# Reshaping a minibinder against a redoxin domain-containing protein

The target was a redoxin domain-containing protein from an Anaerolineae bacterium.

Target sequence: MAQELAVKWHTFAAPEAEVEAPDFCLTSSTGDTICDRVYRGRAAQVLVFASGDTLAEWTPLLAALSEHAEGFVRQGAVVLALLPAAPEPIRSVGRDLAYHFPILADPGAQVRREYERLLAGDTGTSHLVFVLSAQGTPYAAAINANPADPALYDQVAEWLRLVAVQCPV

Starting binder sequence: SREMKRRAEALAATMGPKDRRTVKNLAAFLAERSDEGLKVSEGARRRILDRARGNPAMRNFLAEWIDRMN

Computed backbone of the complex, before any changes:
Amino acid sequence: MAQELAVKWHTFAAPEAEVEAPDFCLTSSTGDTICDRVYRGRAAQVLVFASGDTLAEWTPLLAALSEHAEGFVRQGAVVLALLPAAPEPIRSVGRDLAYHFPILADPGAQVRREYERLLAGDTGTSHLVFVLSAQGTPYAAAINANPADPALYDQVAEWLRLVAVQCPV
Amino acid sequence: SREMKRRAEALAATMGPKDRRTVKNLAAFLAERSDEGLKVSEGARRRILDRARGNPAMRNFLAEWIDRMN
Repeated sequence: MAQELAVKWHTFAAPEAEVEAPDFCLTSSTGDTICDRVYRGRAAQVLVFASGDTLAEWTPLLAALSEHAEGFVRQGAVVLALLPAAPEPIRSVGRDLAYHFPILADPGAQVRREYERLLAGDTGTSHLVFVLSAQGTPYAAAINANPADPALYDQVAEWLRLVAVQCPV
Repeated sequence: SREMKRRAEALAATMGPKDRRTVKNLAAFLAERSDEGLKVSEGARRRILDRARGNPAMRNFLAEWIDRMN
């Protein structure tokens, strides 16, 4: 019997919660180099690792993020979307929708694989969302995140509120 | 919920500066969610109690508050 993909939240606790997550520099959909370290010490980070190989597969996630990202920014976070593609294919992503967050190329899903190592074997095949403190330490990850499920965004907002209380900038 | 806020203040008054700040910050989080009629997710509960693991009085109090909310 096939199991439906269900979201699983991985919660980080000490000591792993006290170690900075891997940093990265990636090419954005506009051609700029974006390094996540510039946000450390300044803003909590919501990192969204898209699954899929095509614009059509990414668009539902990016559109849903666009609807929620302003709320995360008001809670003191930045949102970064990482697409498992080389930089050239992602240049078209911004032309169809006005996104208010960086969209980054992660060729071969290399950064995603580094982040998956933090999950202690809790891995999935669909979208992956991390919530990091402003210091870049992990709070939680949503494995097989469903962009159509409003509970995803409610849970991210809860995590960001907890980050803000415990790790003020 | 006013009762839990009063208990949090009384508990904080018995603590050193680091633990006092911790319980006050976590109580503020819980009070805000309670005032909005929201529950605390299982993950957030685990993270909160992990933060308080070195202070059993704090941990037991926060666990009680969360259990009443959920």

All structures and effects on binding described here were computed predictions, presumably reasonable but never measured.

## Helix 2 and the adjoining loop

Against the starting baseline, the binder replacements E32W and V40Y likely lost heavily on binding. E32, in helix 2, had formed a salt bridge with target R161, while loop residue V40 had grazed target E158. The design could not be placed confidently on the target, so neither aromatic could be singled out.

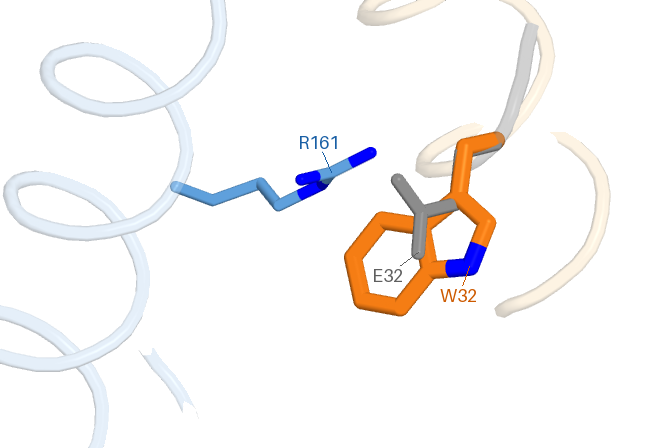
E32W overlaid on the earlier pose near target R161, with the old side chain gray, the new one orange and the target blue. These views use one predicted model apiece and draw its polar contacts as dashes; the text goes by what most predictions agree on, which may be fewer bonds.

The binder with A28E was predicted to outperform the baseline. In helix 2, alanine had made no lasting contact, whereas glutamate formed a salt bridge with target R161 and packed against target V165. Its added reach and negative charge probably explained the gain, and this design became the baseline.

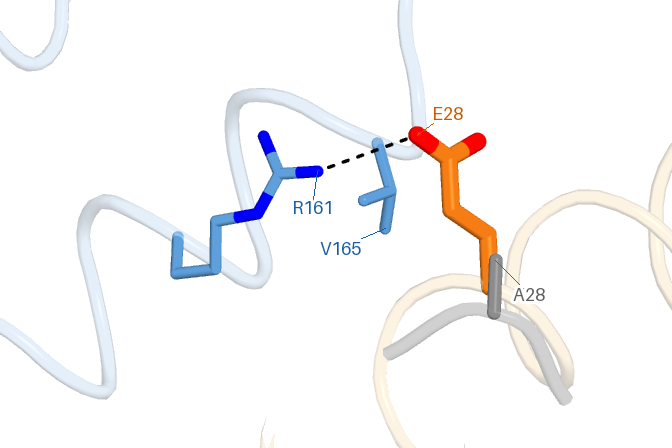
A28E beside target R161 and V165.

## The edges of the interface

With E32D, D50N and R53T, binding was expected to be far weaker than the baseline's. Binder E32 and R53 had paired with target R161 and E18, respectively, and D50, in helix 3, had hydrogen-bonded to the backbone of target A14. Shortening one acid and removing two charges may have disrupted these links, but no reliable pose emerged to show it.

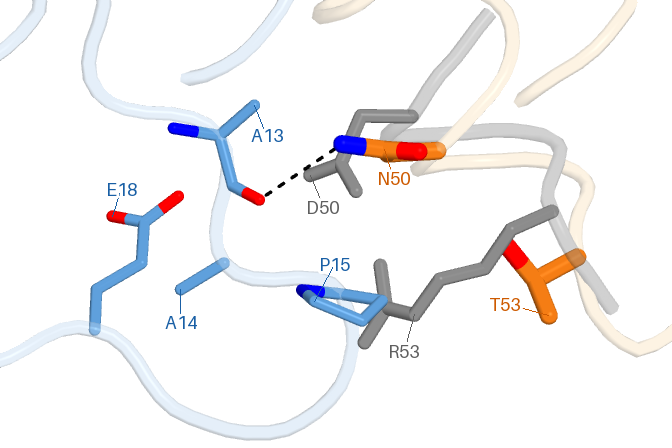
D50N and R53T near target A13, A14 and E18.

The R46Q design likely tied with the baseline on binding and was not kept. This helix 3 arginine had no steady partner, and glutamine only brushed target T11, so little was given up or gained.

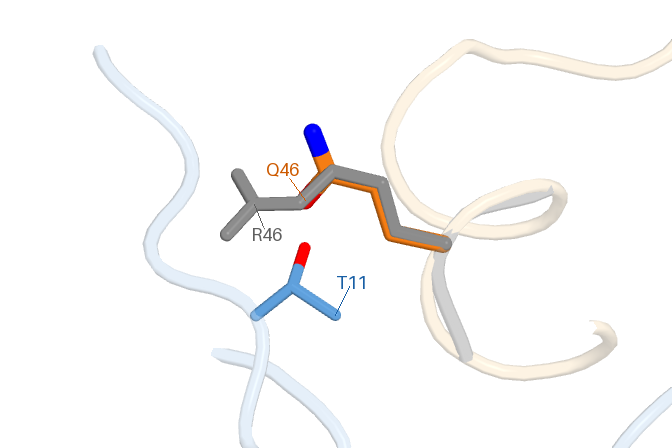
R46Q beside target T11.

A design combining N25I, E32Q and G43T was predicted to underperform the baseline badly. Isoleucine could not reproduce the hydrogen bond from binder N25 to the backbone of target V165, and glutamine lacked the charge to pair with target R161. Threonine added bulk where helix 3 passed close to target T11 and W159. With no dependable pose, the cause stayed unresolved.

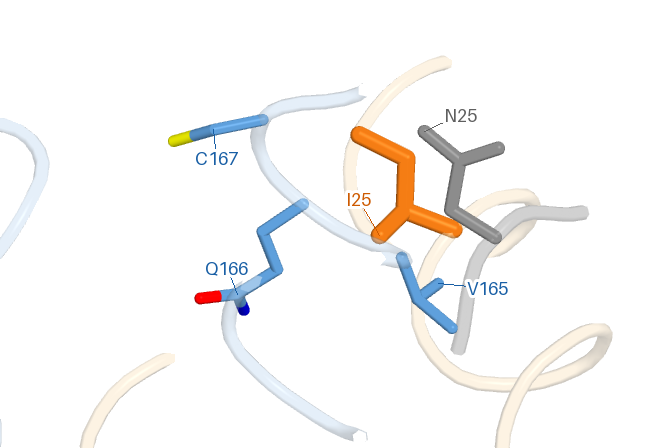
N25I near target V165, Q166 and C167.

## Facing the target helix

For E28S with F29Y, expected binding was much weaker than the baseline's. Serine gave up the contacts with target R161 and V165. Tyrosine still lay against target R161, L162 and V165, but no longer against E158. The binder also lost the E32 salt bridge and the hydrogen bonds from S41 to target E158, suggesting a wider disturbance of its polar contacts.

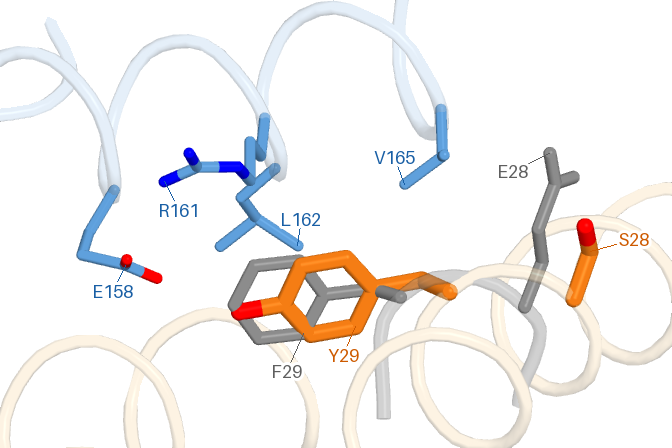
F29Y and E28S with target E158, R161, L162 and V165.

Against the baseline, F29M with S41H likely lost by a wide margin. Methionine kept most of the ring's packing partners, but histidine traded the binder loop's hydrogen bonds to target E158 for contact with target W9. The pose shifted, and binder E28 lost its salt bridge. The small serine may have helped hold the binder in register, though it was never replaced alone.

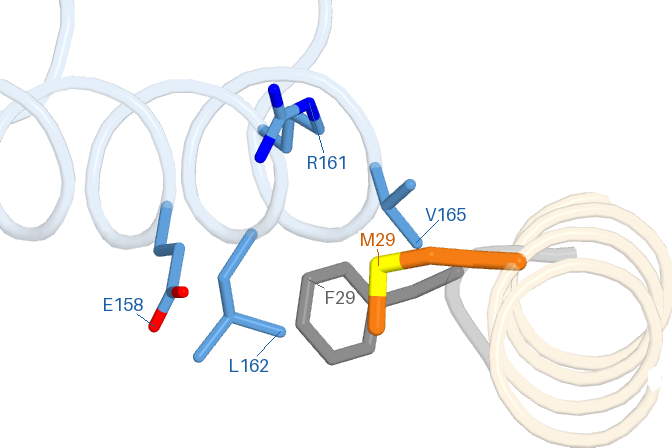
F29M with target E158, R161, L162 and V165.

The binder carrying only V40I was predicted to fall far short of the baseline. Valine had scarcely reached target E158, yet one extra methylene left the design without a confident placement. The contacts did not explain this result.

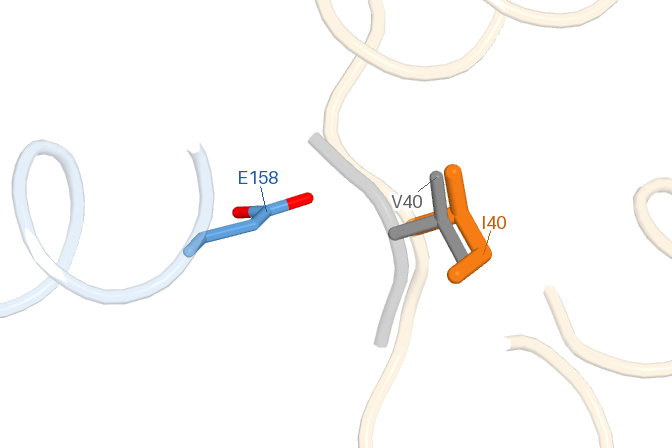
V40I beside target E158.

With R21H, E28D and D50R, binding was expected to be far below the baseline's. Binder R21, in helix 2, had lacked a stable contact. Aspartate shortened the acid that reached target R161, and arginine put a long, positive side chain beside target A13 and A14. Either could have hurt, but the modelled complex was too uncertain to tell.

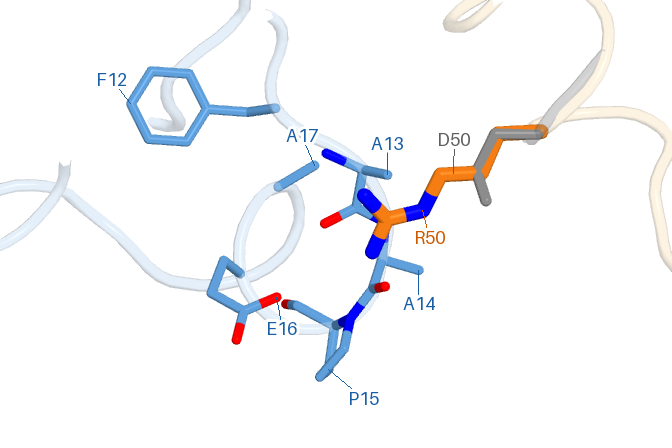
D50R overlaid on the earlier pose, along target residues F12 to A17.

## Helix 3 and the target's nonpolar patch

Against the baseline, N25D, R47Y and R51K together likely won on binding. Binder R47 had packed against target Y139, W159 and L162 while hydrogen-bonding to the backbone of target F12 and P138. Tyrosine dropped those bonds but kept the packing, reached target A14 and hydrogen-bonded to target Q166. A ring with a polar tip plausibly suited this largely nonpolar patch.

Binder K51 also engaged target A14 and Q166, where arginine had only skimmed Q166. D25 rested on target V165 and Q166 without asparagine's backbone hydrogen bond. Although some contacts disappeared, including the salt bridge from binder R53 to target E18, all three replacements entered the baseline.

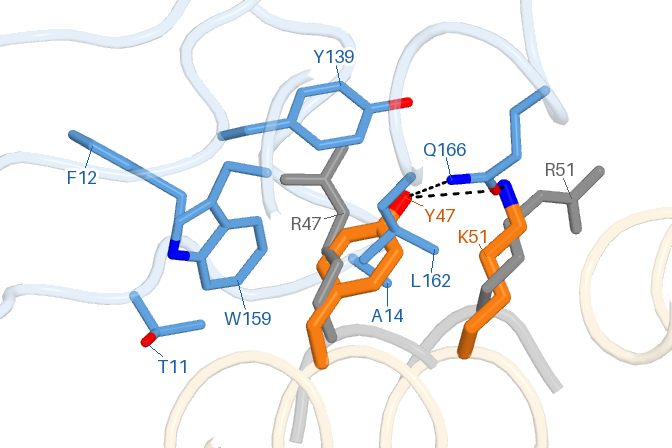
R47Y and R51K among target A14, Y139, W159, L162 and Q166.

The design with D25A, L26A and Y47W was predicted to underperform this baseline. Tryptophan still covered the patch but made no hydrogen bond to target Q166. Binder A25 kept aspartate's partners, while A26 lost a faint contact with target L162. The binder's E28 salt bridge and some packing by A44 and K51 also went, so the larger ring may have fitted less comfortably.

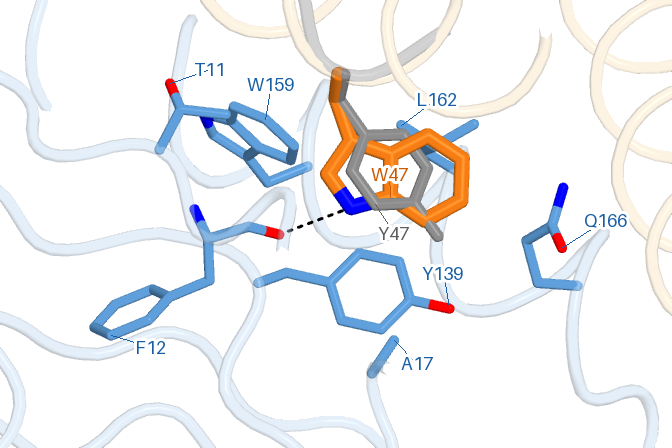
Y47W among target T11, Y139, W159, L162 and Q166.

For E32Y, Y47K and D50L, binding was expected to be much weaker than the baseline's. These replacements removed an acid paired with target R161, the ring on the nonpolar patch and a hydrogen-bond partner for the backbone of target A14. Burying lysine's charge could have been costly, but no trustworthy pose was available to check.

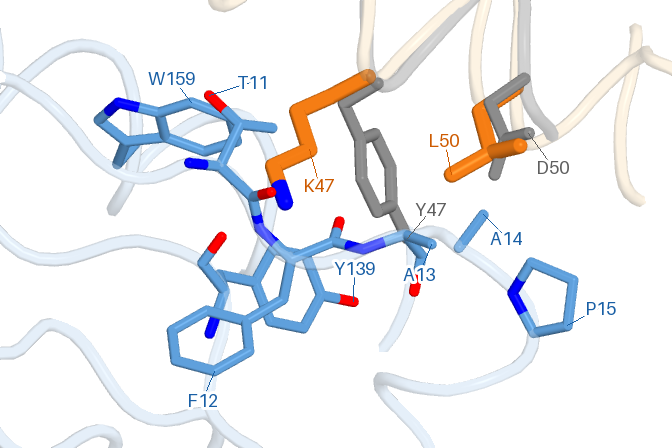
Y47K and D50L overlaid on the earlier pose near target A13, A14, Y139 and W159.

Compared with the baseline, D25N with Y47F likely lost on binding. Asparagine regained its hydrogen bond to the backbone of target V165, and phenylalanine kept the packing against target Y139, W159 and L162. However, neither binder F47 nor K51 hydrogen-bonded to target Q166. This suggested a role for the tyrosine hydroxyl, although D25N may have contributed.

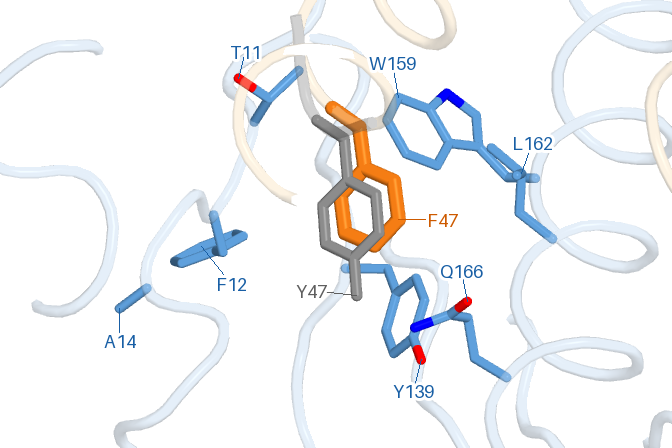
Y47F among target Y139, W159, L162 and Q166.

## Around target E158 and L162

The binder with L26F and A44V was predicted to outperform the baseline. In helix 2, phenylalanine packed against target L162 and Q166, which leucine had hardly reached. In helix 3, valine kept alanine's contact with target E158 and added W159. Binder S41 gained target Q155, and Y47 left target A14 while gaining T11 and F12. Fuller packing apparently outweighed losses that included the binder's E28 salt bridge, and both replacements were carried forward.

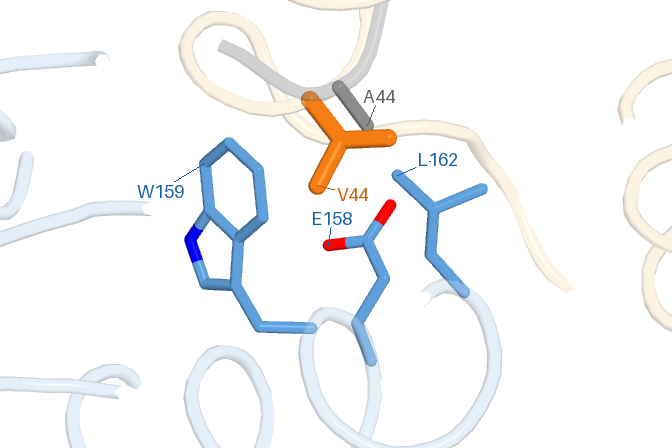
A44V beside target E158, W159 and L162.

With F29Y, R46Q and K51E, expected binding was weaker than the new baseline's. Tyrosine hydrogen-bonded to target E158 where phenylalanine had packed against it. Glutamine lost a bond that binder R46 by then made to the backbone of target W9. Glutamate exchanged lysine's salt bridge with target E18 for packing and a backbone hydrogen bond at target A14. The new bonds seemingly did not repay the losses.

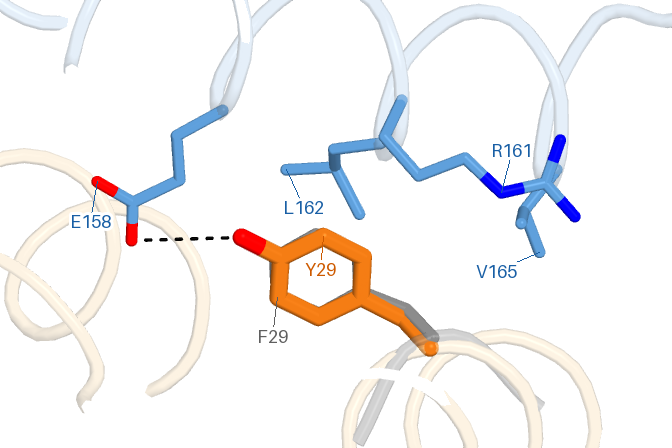
F29Y with target E158, R161, L162 and V165.

Against the baseline, E32V, R33E and D50Q likely tied on binding. Valine abandoned target R161, but binder E33 took over that salt bridge, at the price of sitting near the like-charged target E158, formerly arginine's partner. Binder Q50 stayed against target A13. Relocating the acid may have compensated for its removal at position 32, and the baseline was retained.

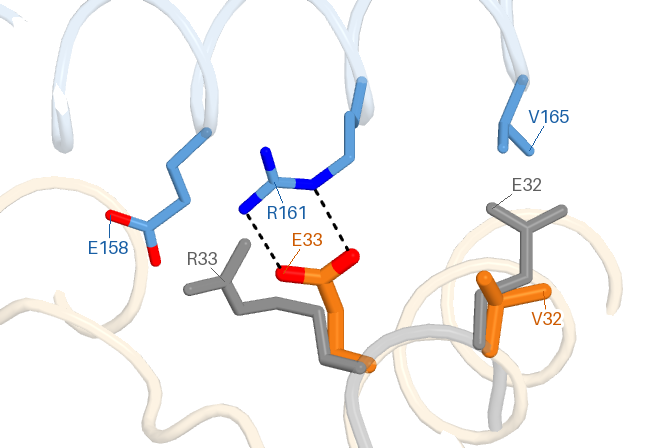
R33E and E32V near target E158, R161 and V165.

## The whole interface

The best design carried N25D, L26F, A28E, A44V, R47Y and R51K. It had a confidently modelled interface and was predicted to bind far better than the starting binder.

Final sequence: SREMKRRAEALAATMGPKDRRTVKDFAEFLAERSDEGLKVSEGVRRYILDKARGNPAMRNFLAEWIDRMN

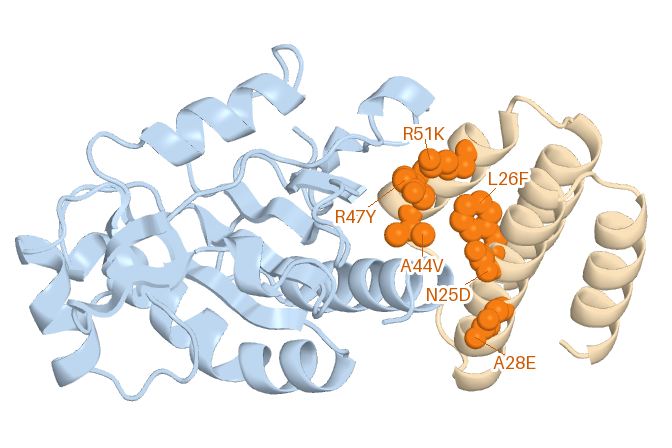
The final complex, with the target pale blue, the binder pale orange and side chains that differ from the start as orange spheres.

The predictions favored a binder that covered target Y139, W159 and L162 with nonpolar side chains: phenylalanine at binder positions 26 and 29, valine at 44 and tyrosine at 47. Around that core, they favored a glutamate within reach of target R161, serine at 41 to hydrogen-bond with target E158, aspartate at 25 against target V165 and Q166, and lysine at 51 near target E18. Only A28E improved the prediction in isolation, so the other preferences were inferred from combinations.

The predictions argued against enlarging binder V40, even to isoleucine. They also disfavored designs that replaced binder F29 or S41, exchanged Y47 for tryptophan, phenylalanine or lysine, or removed a glutamate facing target R161 without supplying another nearby.